Biochemist: The target is the toxin RelE3 from Bacteroidota, and the binder is a nanobody.

Target sequence: MTIEFDKSFAKSLDKIKNKSLYAKIEKLILELEKSDSIQDLASIKKLTGFKSYYRIRIGEYRIGLEKINENTFRFLIVAHRKDIYKLFP

Starting nanobody: QVQLVESGGGVVQPGRSLRLSCAASGFVFAIRPMGWYRQAPGKQRELVARISVSDGTTNYADSVKGRFTISRDNSKNTMYLQMNSLKPEDTAVYYCAASPPGADDDDYDHWGQGTQVTVSS

This is the structural model for those sequences.
Amino acid sequence: MTIEFDKSFAKSLDKIKNKSLYAKIEKLILELEKSDSIQDLASIKKLTGFKSYYRIRIGEYRIGLEKINENTFRFLIVAHRKDIYKLFP
Amino acid sequence: QVQLVESGGGVVQPGRSLRLSCAASGFVFAIRPMGWYRQAPGKQRELVARISVSDGTTNYADSVKGRFTISRDNSKNTMYLQMNSLKPEDTAVYYCAASPPGADDDDYDHWGQGTQVTVSS
Repeated sequence: MTIEFDKSFAKSLDKIKNKSLYAKIEKLILELEKSDSIQDLASIKKLTGFKSYYRIRIGEYRIGLEKINENTFRFLIVAHRKDIYKLFP
Repeated sequence: QVQLVESGGGVVQPGRSLRLSCAASGFVFAIRPMGWYRQAPGKQRELVARISVSDGTTNYADSVKGRFTISRDNSKNTMYLQMNSLKPEDTAVYYCAASPPGADDDDYDHWGQGTQVTVSS
């Protein structure tokens, strides 16, 4: 599937100095690009009350993303789990 | 397979401009810091410019400040170097480089093959 990156994702990522997180994010994206279905990812959840918003867990961090179509997702933000609810959706 | 491919080099007269491009594949461009380096004959490779994951944090060598501008387009997996007011001392092979994700220093794990820039009368 296709992964797009919003400018807001890049800005939020720049604020984080965690090398382990960055490596895990790269691995995740490469795996998603090879997948036919987002639902195969165990750490993903659809946000209740929204049609197209999802959240991925990576350790203490969360990635907010939007489903654009059946084969395309857009990464919007990454933040610590304690901060994500203020920033996403 | 990781690839970084530079283009846009050439021979130009002093005072002219060139724009270099670096096309990236085989890794997630959008989450890696990137940089331009150059190496003149008989000299050590030196930093020219670097850019963070976002296009808002840039760093330049003193010798190119005000003349060169680094940028990136994550939708095209491409980094650029706009080189204005070129001088003979800018003559070098120019290399693009990618850092590992999360690196913020001179920690580059992938390099292009380079593109020649020659500034002469």

How does the starting design sit?

Structural biologist: It lies against a mostly helical surface. Numbering each chain sequentially, without an antibody scheme, CDR1 residues Val28, Ala30 and Ile31 cover the target's Phe5, Leu13, Ile25, Glu26, Ile29 and Leu30, while binder Arg32 forms a salt bridge with that glutamate. In CDR2, Val53 and Ser54 meet target Ala10, and in CDR3, Pro101 rests on target Tyr22 and Glu26. These structures are predictions, and every judgment about binding is computed from them rather than measured.

Biochemist: What happens with isoleucine 31 to aspartate and glycine 102 to arginine?

Structural biologist: The modelled interaction gets much weaker. Ile31 lies against target Leu13, Ile25 and Glu26, while Gly102 only grazes target Lys19 and Tyr22. The variant cannot be placed reliably. Burying a charge at 31 is a plausible cause, though either change could contribute.

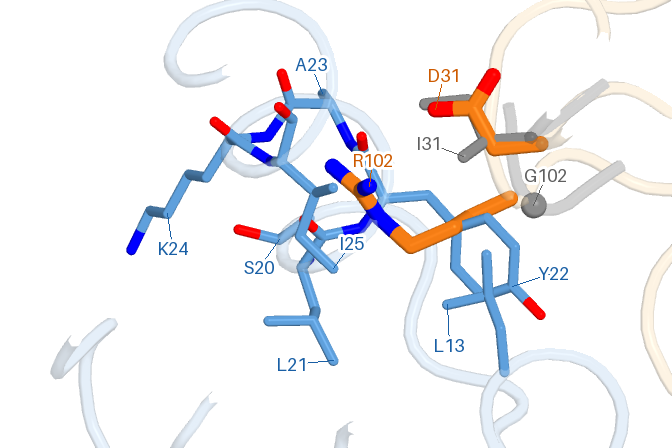
Isoleucine 31 to aspartate and glycine 102 to arginine, overlaid on the earlier pose, with old side chains gray, new ones orange and target residues, including Leu13, Tyr22 and Ile25, blue. Each close-up shows one of several predicted models, with close polar atoms joined by dashes; a bond that most other predictions lack is treated as absent in the text.

Biochemist: And alanine 30 to glycine with serine 52 to arginine?

Structural biologist: That ranks worse. Ala30 touches target Phe5, and Ser52 just reaches target Asp14. No dependable pose emerges, so the lost methyl group and the bulky arginine both remain suspects.

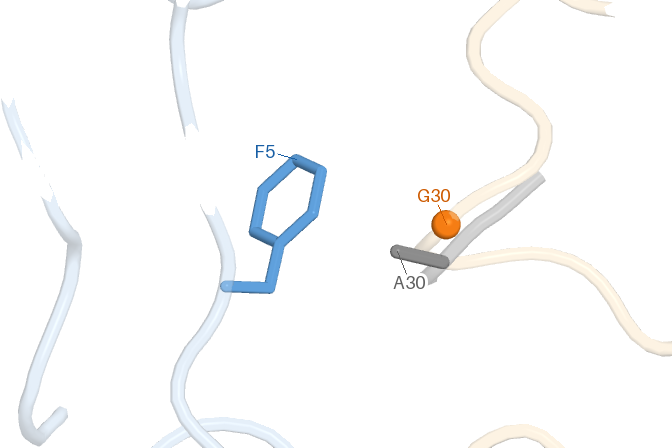
Alanine 30 to glycine beside target Phe5.

Biochemist: What about serine 54 to valine with serine 99 to arginine?

Structural biologist: This is a predicted gain and becomes the working design. Position 54 gives up a hydrogen bond to target Asp14 but stays against Ala10 and Asp14 and adds Lys11. Neither residue at 99 makes a consistent contact. The pose also shifts: Ile31 trades target Ile25 and Glu26 for Phe5, Pro101 trades target Glu26 for Leu13, and binder Asp107 gains a salt bridge with target Lys19. Neither change can take the credit alone.

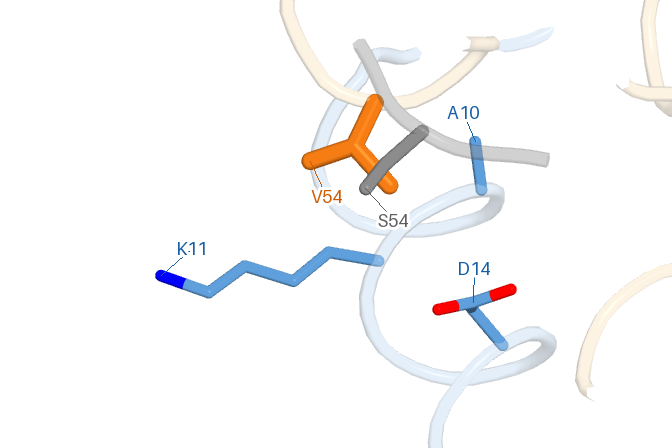
Serine 54 to valine with target Ala10, Lys11 and Asp14.

Biochemist: How does isoleucine 31 to tryptophan fare?

Structural biologist: It is expected to reduce affinity sharply. Ile31 now sits against target Phe5 and Leu13, and with tryptophan there is no convincing placement. The double ring is probably too large for the space.

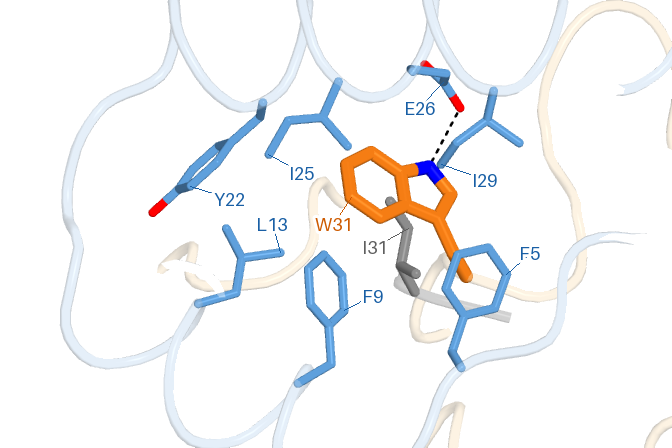
Isoleucine 31 to tryptophan near target Phe5, Phe9, Leu13 and Tyr22.

Biochemist: And phenylalanine 27 to alanine?

Structural biologist: A predicted loss. Phe27 only brushes target Glu26 and Leu30, yet the pose becomes uncertain without it. The contacts explain little here; perhaps the ring supports the shape of CDR1.

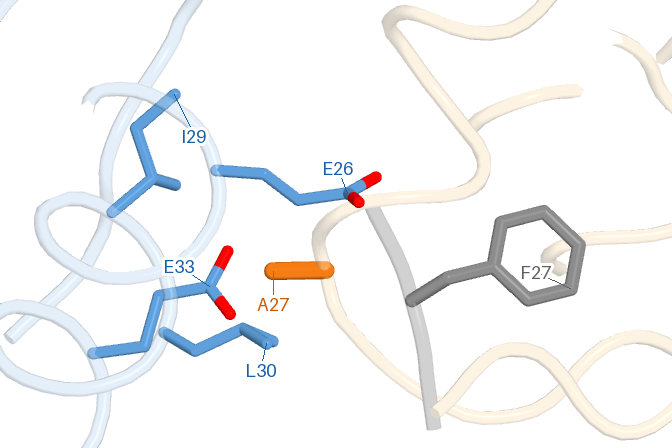
Phenylalanine 27 to alanine, overlaid on the earlier pose, near target Glu26, Ile29, Leu30 and Glu33.

Biochemist: The next step pairs isoleucine 31 to glutamine with arginine 32 to lysine.

Structural biologist: It ranks far worse. The original residues supply the contact with target Phe5 and Leu13 and the salt bridge to Glu26, and the variant has no trustworthy pose. A polar amide may suit that oily patch poorly, but this step cannot separate the changes.

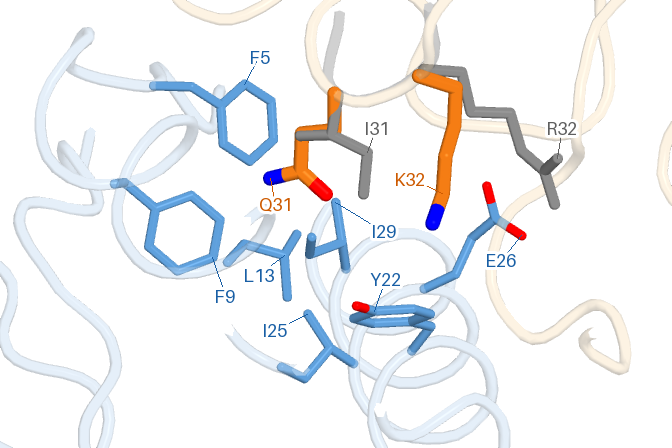
Isoleucine 31 to glutamine and arginine 32 to lysine, overlaid on the earlier pose, near target Phe5, Leu13 and Glu26.

Biochemist: What of valine 28 to glutamate with aspartate 107 to glutamine?

Structural biologist: The pair is expected to hurt. Val28 nestles among target Phe5, Glu26, Ile29 and Leu30, with a backbone hydrogen bond to Glu26, while Asp107 pairs with target Lys19. The new arrangement is uncertain, but it would plausibly put two acids together and remove a salt bridge.

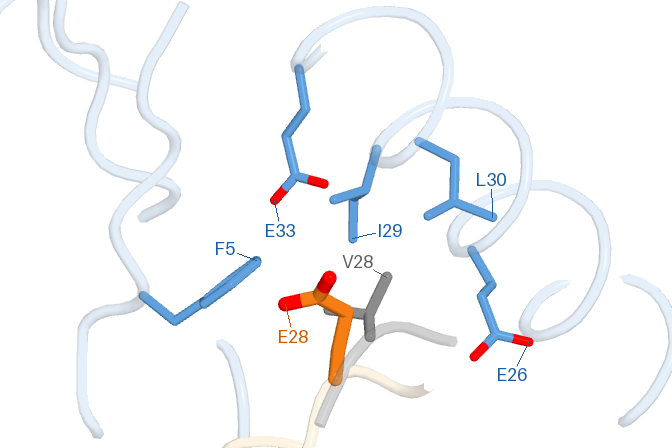
Valine 28 to glutamate near target Phe5, Glu26, Ile29 and Leu30.

Biochemist: And glycine 26 to leucine in the binder?

Structural biologist: That gives a large predicted loss. The glycine hardly meets target Leu30, so lost contact does not explain why the variant has no reliable pose. The loop may need a backbone conformation that glycine adopts more easily.

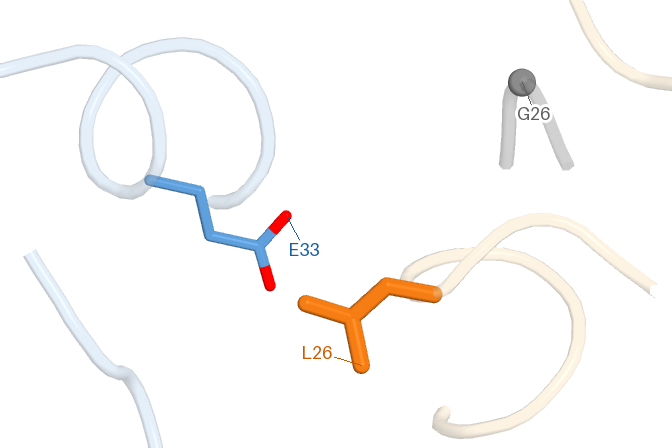
Glycine 26 to leucine, overlaid on the earlier pose, near target Glu33.

Biochemist: How about valine 28 to alanine with isoleucine 31 to proline?

Structural biologist: The modelled interaction gets far weaker. Both original residues cover the hydrophobic surface around target Phe5, and the variant finds no clear position. Alanine offers less surface and proline may distort the loop, so either could be responsible.

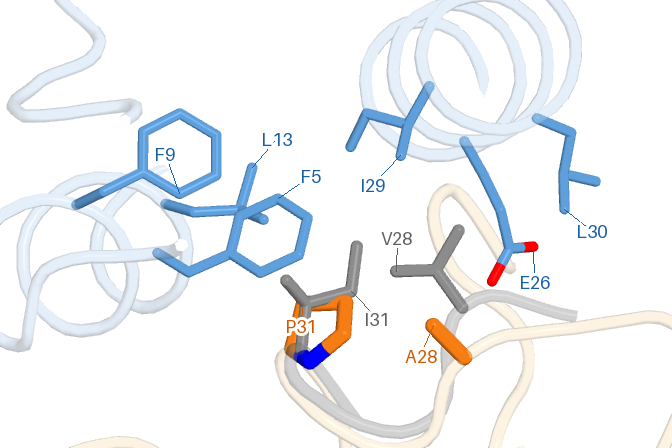
Valine 28 to alanine and isoleucine 31 to proline, overlaid on the earlier pose, near target Phe5, Leu13, Ile29 and Leu30.

Biochemist: What does arginine 32 to lysine do alone?

Structural biologist: It ranks worse. Arg32 bridges to target Glu26, and lysine leaves the pose in doubt despite keeping the charge. Arginine's reach and its ability to donate paired hydrogen bonds probably matter. The earlier pairing with glutamine 31 ranks lower still, suggesting that glutamine carries its own cost.

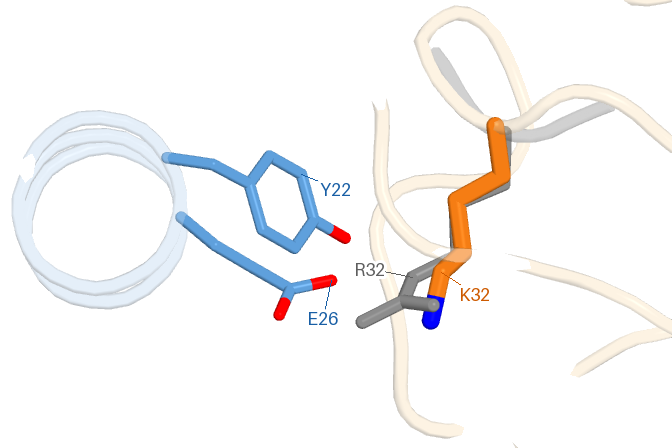
Arginine 32 to lysine with target Tyr22 and Glu26.

Biochemist: And proline 101 to isoleucine?

Structural biologist: The ranking is essentially unchanged, so proline stays. Pro101 touches target Leu13 and makes a backbone hydrogen bond to Tyr22, whereas isoleucine contacts Ala10, Leu13, Asp14 and Tyr22. Binder Ile31 and Arg32 also pick up target Tyr22, but Ile31 loses Leu13. The gains and losses may cancel.

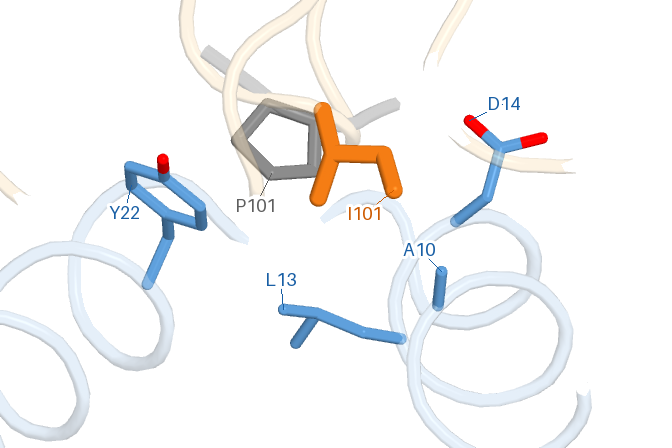
Proline 101 to isoleucine with target Ala10, Leu13, Asp14 and Tyr22.

Biochemist: What about valine 53 to phenylalanine?

Structural biologist: It is expected to enhance affinity and joins the working design. Valine scarcely reaches target Ala10 in the current pose, while phenylalanine lies across Ala10, Leu13 and Asp14. The larger ring appears to close a gap against the helix.

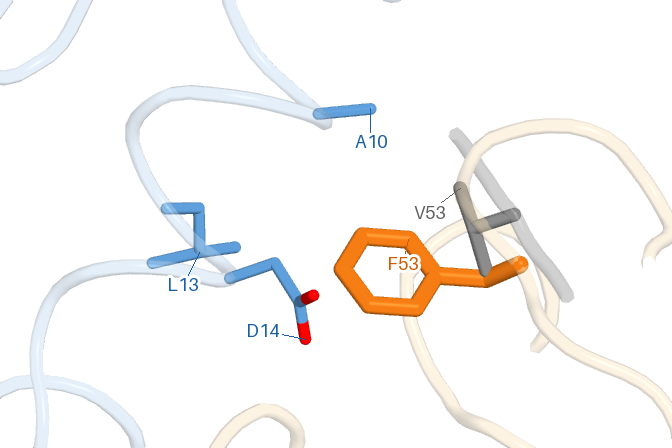
Valine 53 to phenylalanine with target Ala10, Leu13 and Asp14.

Biochemist: And proline 101 to tyrosine?

Structural biologist: That ranks far worse. Tyrosine keeps contact with target Leu13 and Tyr22 and hydrogen-bonds to Asp14, but the backbone bond to Tyr22 disappears. Although Ile31 gains target Glu26, Phe53 loses target Asp14 and Val54 loses target Lys11. Since isoleucine is tolerated here in the earlier design, the bigger ring may be crowding the enlarged CDR2.

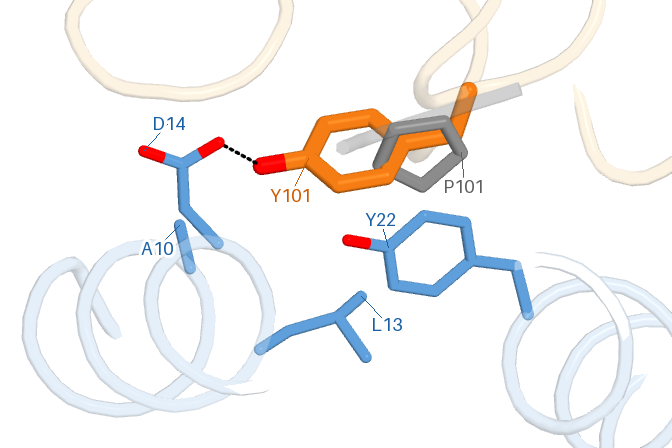
Proline 101 to tyrosine with target Ala10, Leu13, Asp14 and Tyr22.

Biochemist: How does arginine 32 to serine fare?

Structural biologist: It is expected to hurt badly. Arginine pairs with target Glu26, and with serine no credible pose remains. A short, neutral side chain presumably cannot replace that salt bridge.

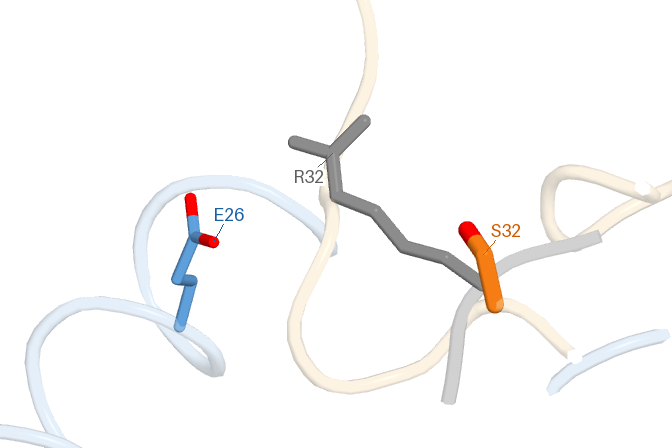
Arginine 32 to serine beside target Glu26.

Biochemist: And isoleucine 31 to leucine?

Structural biologist: The modelled interaction gets much stronger, and the change is kept. Leucine retains target Phe5 and Leu13 and adds Phe9 and Tyr22, while binder Gly102 gains a backbone hydrogen bond to target Asp14. Leucine is the same size as isoleucine but branches farther from the backbone, which seems to fit this aromatic pocket better.

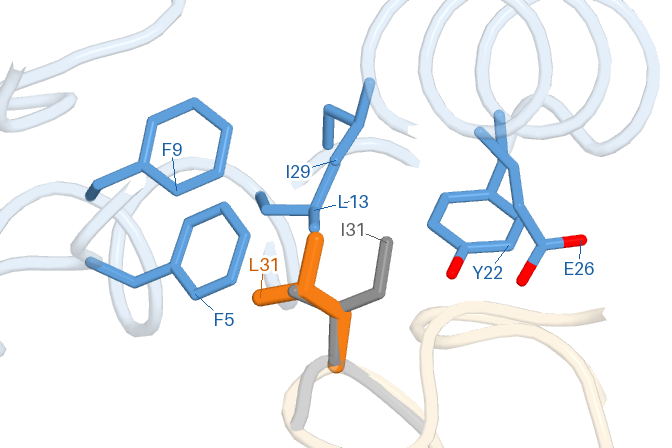
Isoleucine 31 to leucine near target Phe5, Phe9, Leu13 and Tyr22.

Biochemist: What happens with arginine 32 to serine plus aspartate 107 to asparagine?

Structural biologist: A large predicted loss follows. Arg32 leans on target Tyr22 and bridges to Glu26, whereas serine merely skims Tyr22. At 107, the salt bridge with target Lys19 fades to a glancing contact. Losing both charge pairs probably explains it, although the share due to asparagine is unknown.

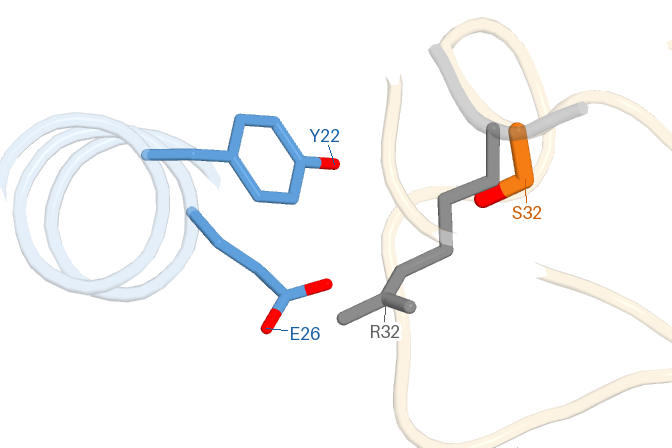
Arginine 32 to serine with target Tyr22 and Glu26.

Biochemist: And valine 54 to glutamine with aspartate 107 to arginine?

Structural biologist: Together they are expected to reduce affinity greatly. Glutamine exchanges valine's packing against target Ala10, Lys11 and Asp14 for a hydrogen bond to Asp14. Arg107 puts a positive charge beside target Lys19, and binder Arg32 loses target Tyr22. Repulsion and poorer packing may both contribute.

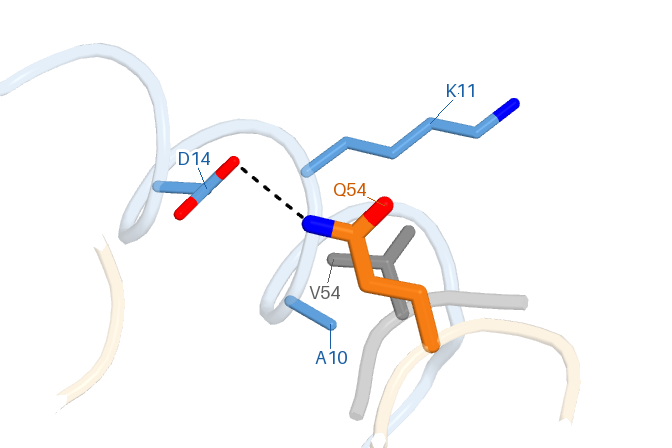
Valine 54 to glutamine with target Ala10, Lys11 and Asp14.

Biochemist: Which design ranks best overall?

Structural biologist: The one carrying isoleucine 31 to leucine, valine 53 to phenylalanine, serine 54 to valine and serine 99 to arginine. It ranks far better than the start, and its interface is predicted with confidence.

Its sequence: QVQLVESGGGVVQPGRSLRLSCAASGFVFALRPMGWYRQAPGKQRELVARISFVDGTTNYADSVKGRFTISRDNSKNTMYLQMNSLKPEDTAVYYCAARPPGADDDDYDHWGQGTQVTVSS

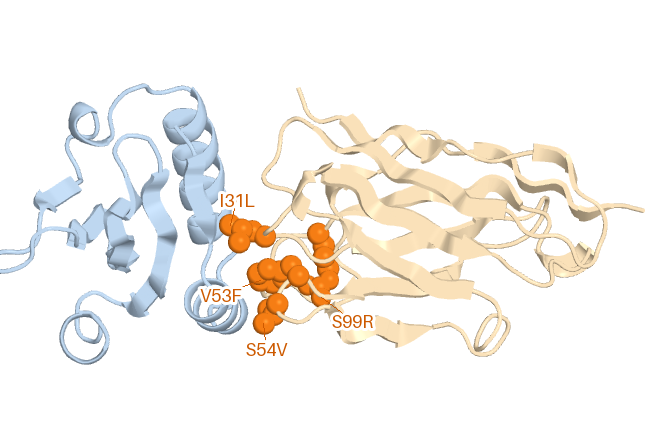
The whole final complex, with the target pale blue, the binder pale orange and side chains that differ from the start as orange spheres.

Biochemist: So what does this target want from a binder?

Structural biologist: The predictions favor a closely fitted hydrophobic center with salt bridges beside it. In CDR1, that means valine at 28 and alanine at 30 around target Phe5, and leucine at 31 among target Phe5, Phe9, Leu13 and Tyr22. In CDR2, they favor phenylalanine at 53 and valine at 54 along the target helix from Ala10 to Asp14. In CDR3, Pro101 covers target Leu13 and Tyr22, and the Gly102 backbone bonds to target Asp14. The preferred charge pairs are binder Arg32 with target Glu26 and binder Asp107 with target Lys19. The evidence for 28, 30, 54, 102 and 107 is less direct, since they change only in pairs.

The predictions disfavor tryptophan at 31, and probably polar residues or proline there, along with lysine or serine at 32, tyrosine at 101 and probably a positive charge at 107. They also favor keeping binder Gly26 and Phe27, even though both make little contact with the target.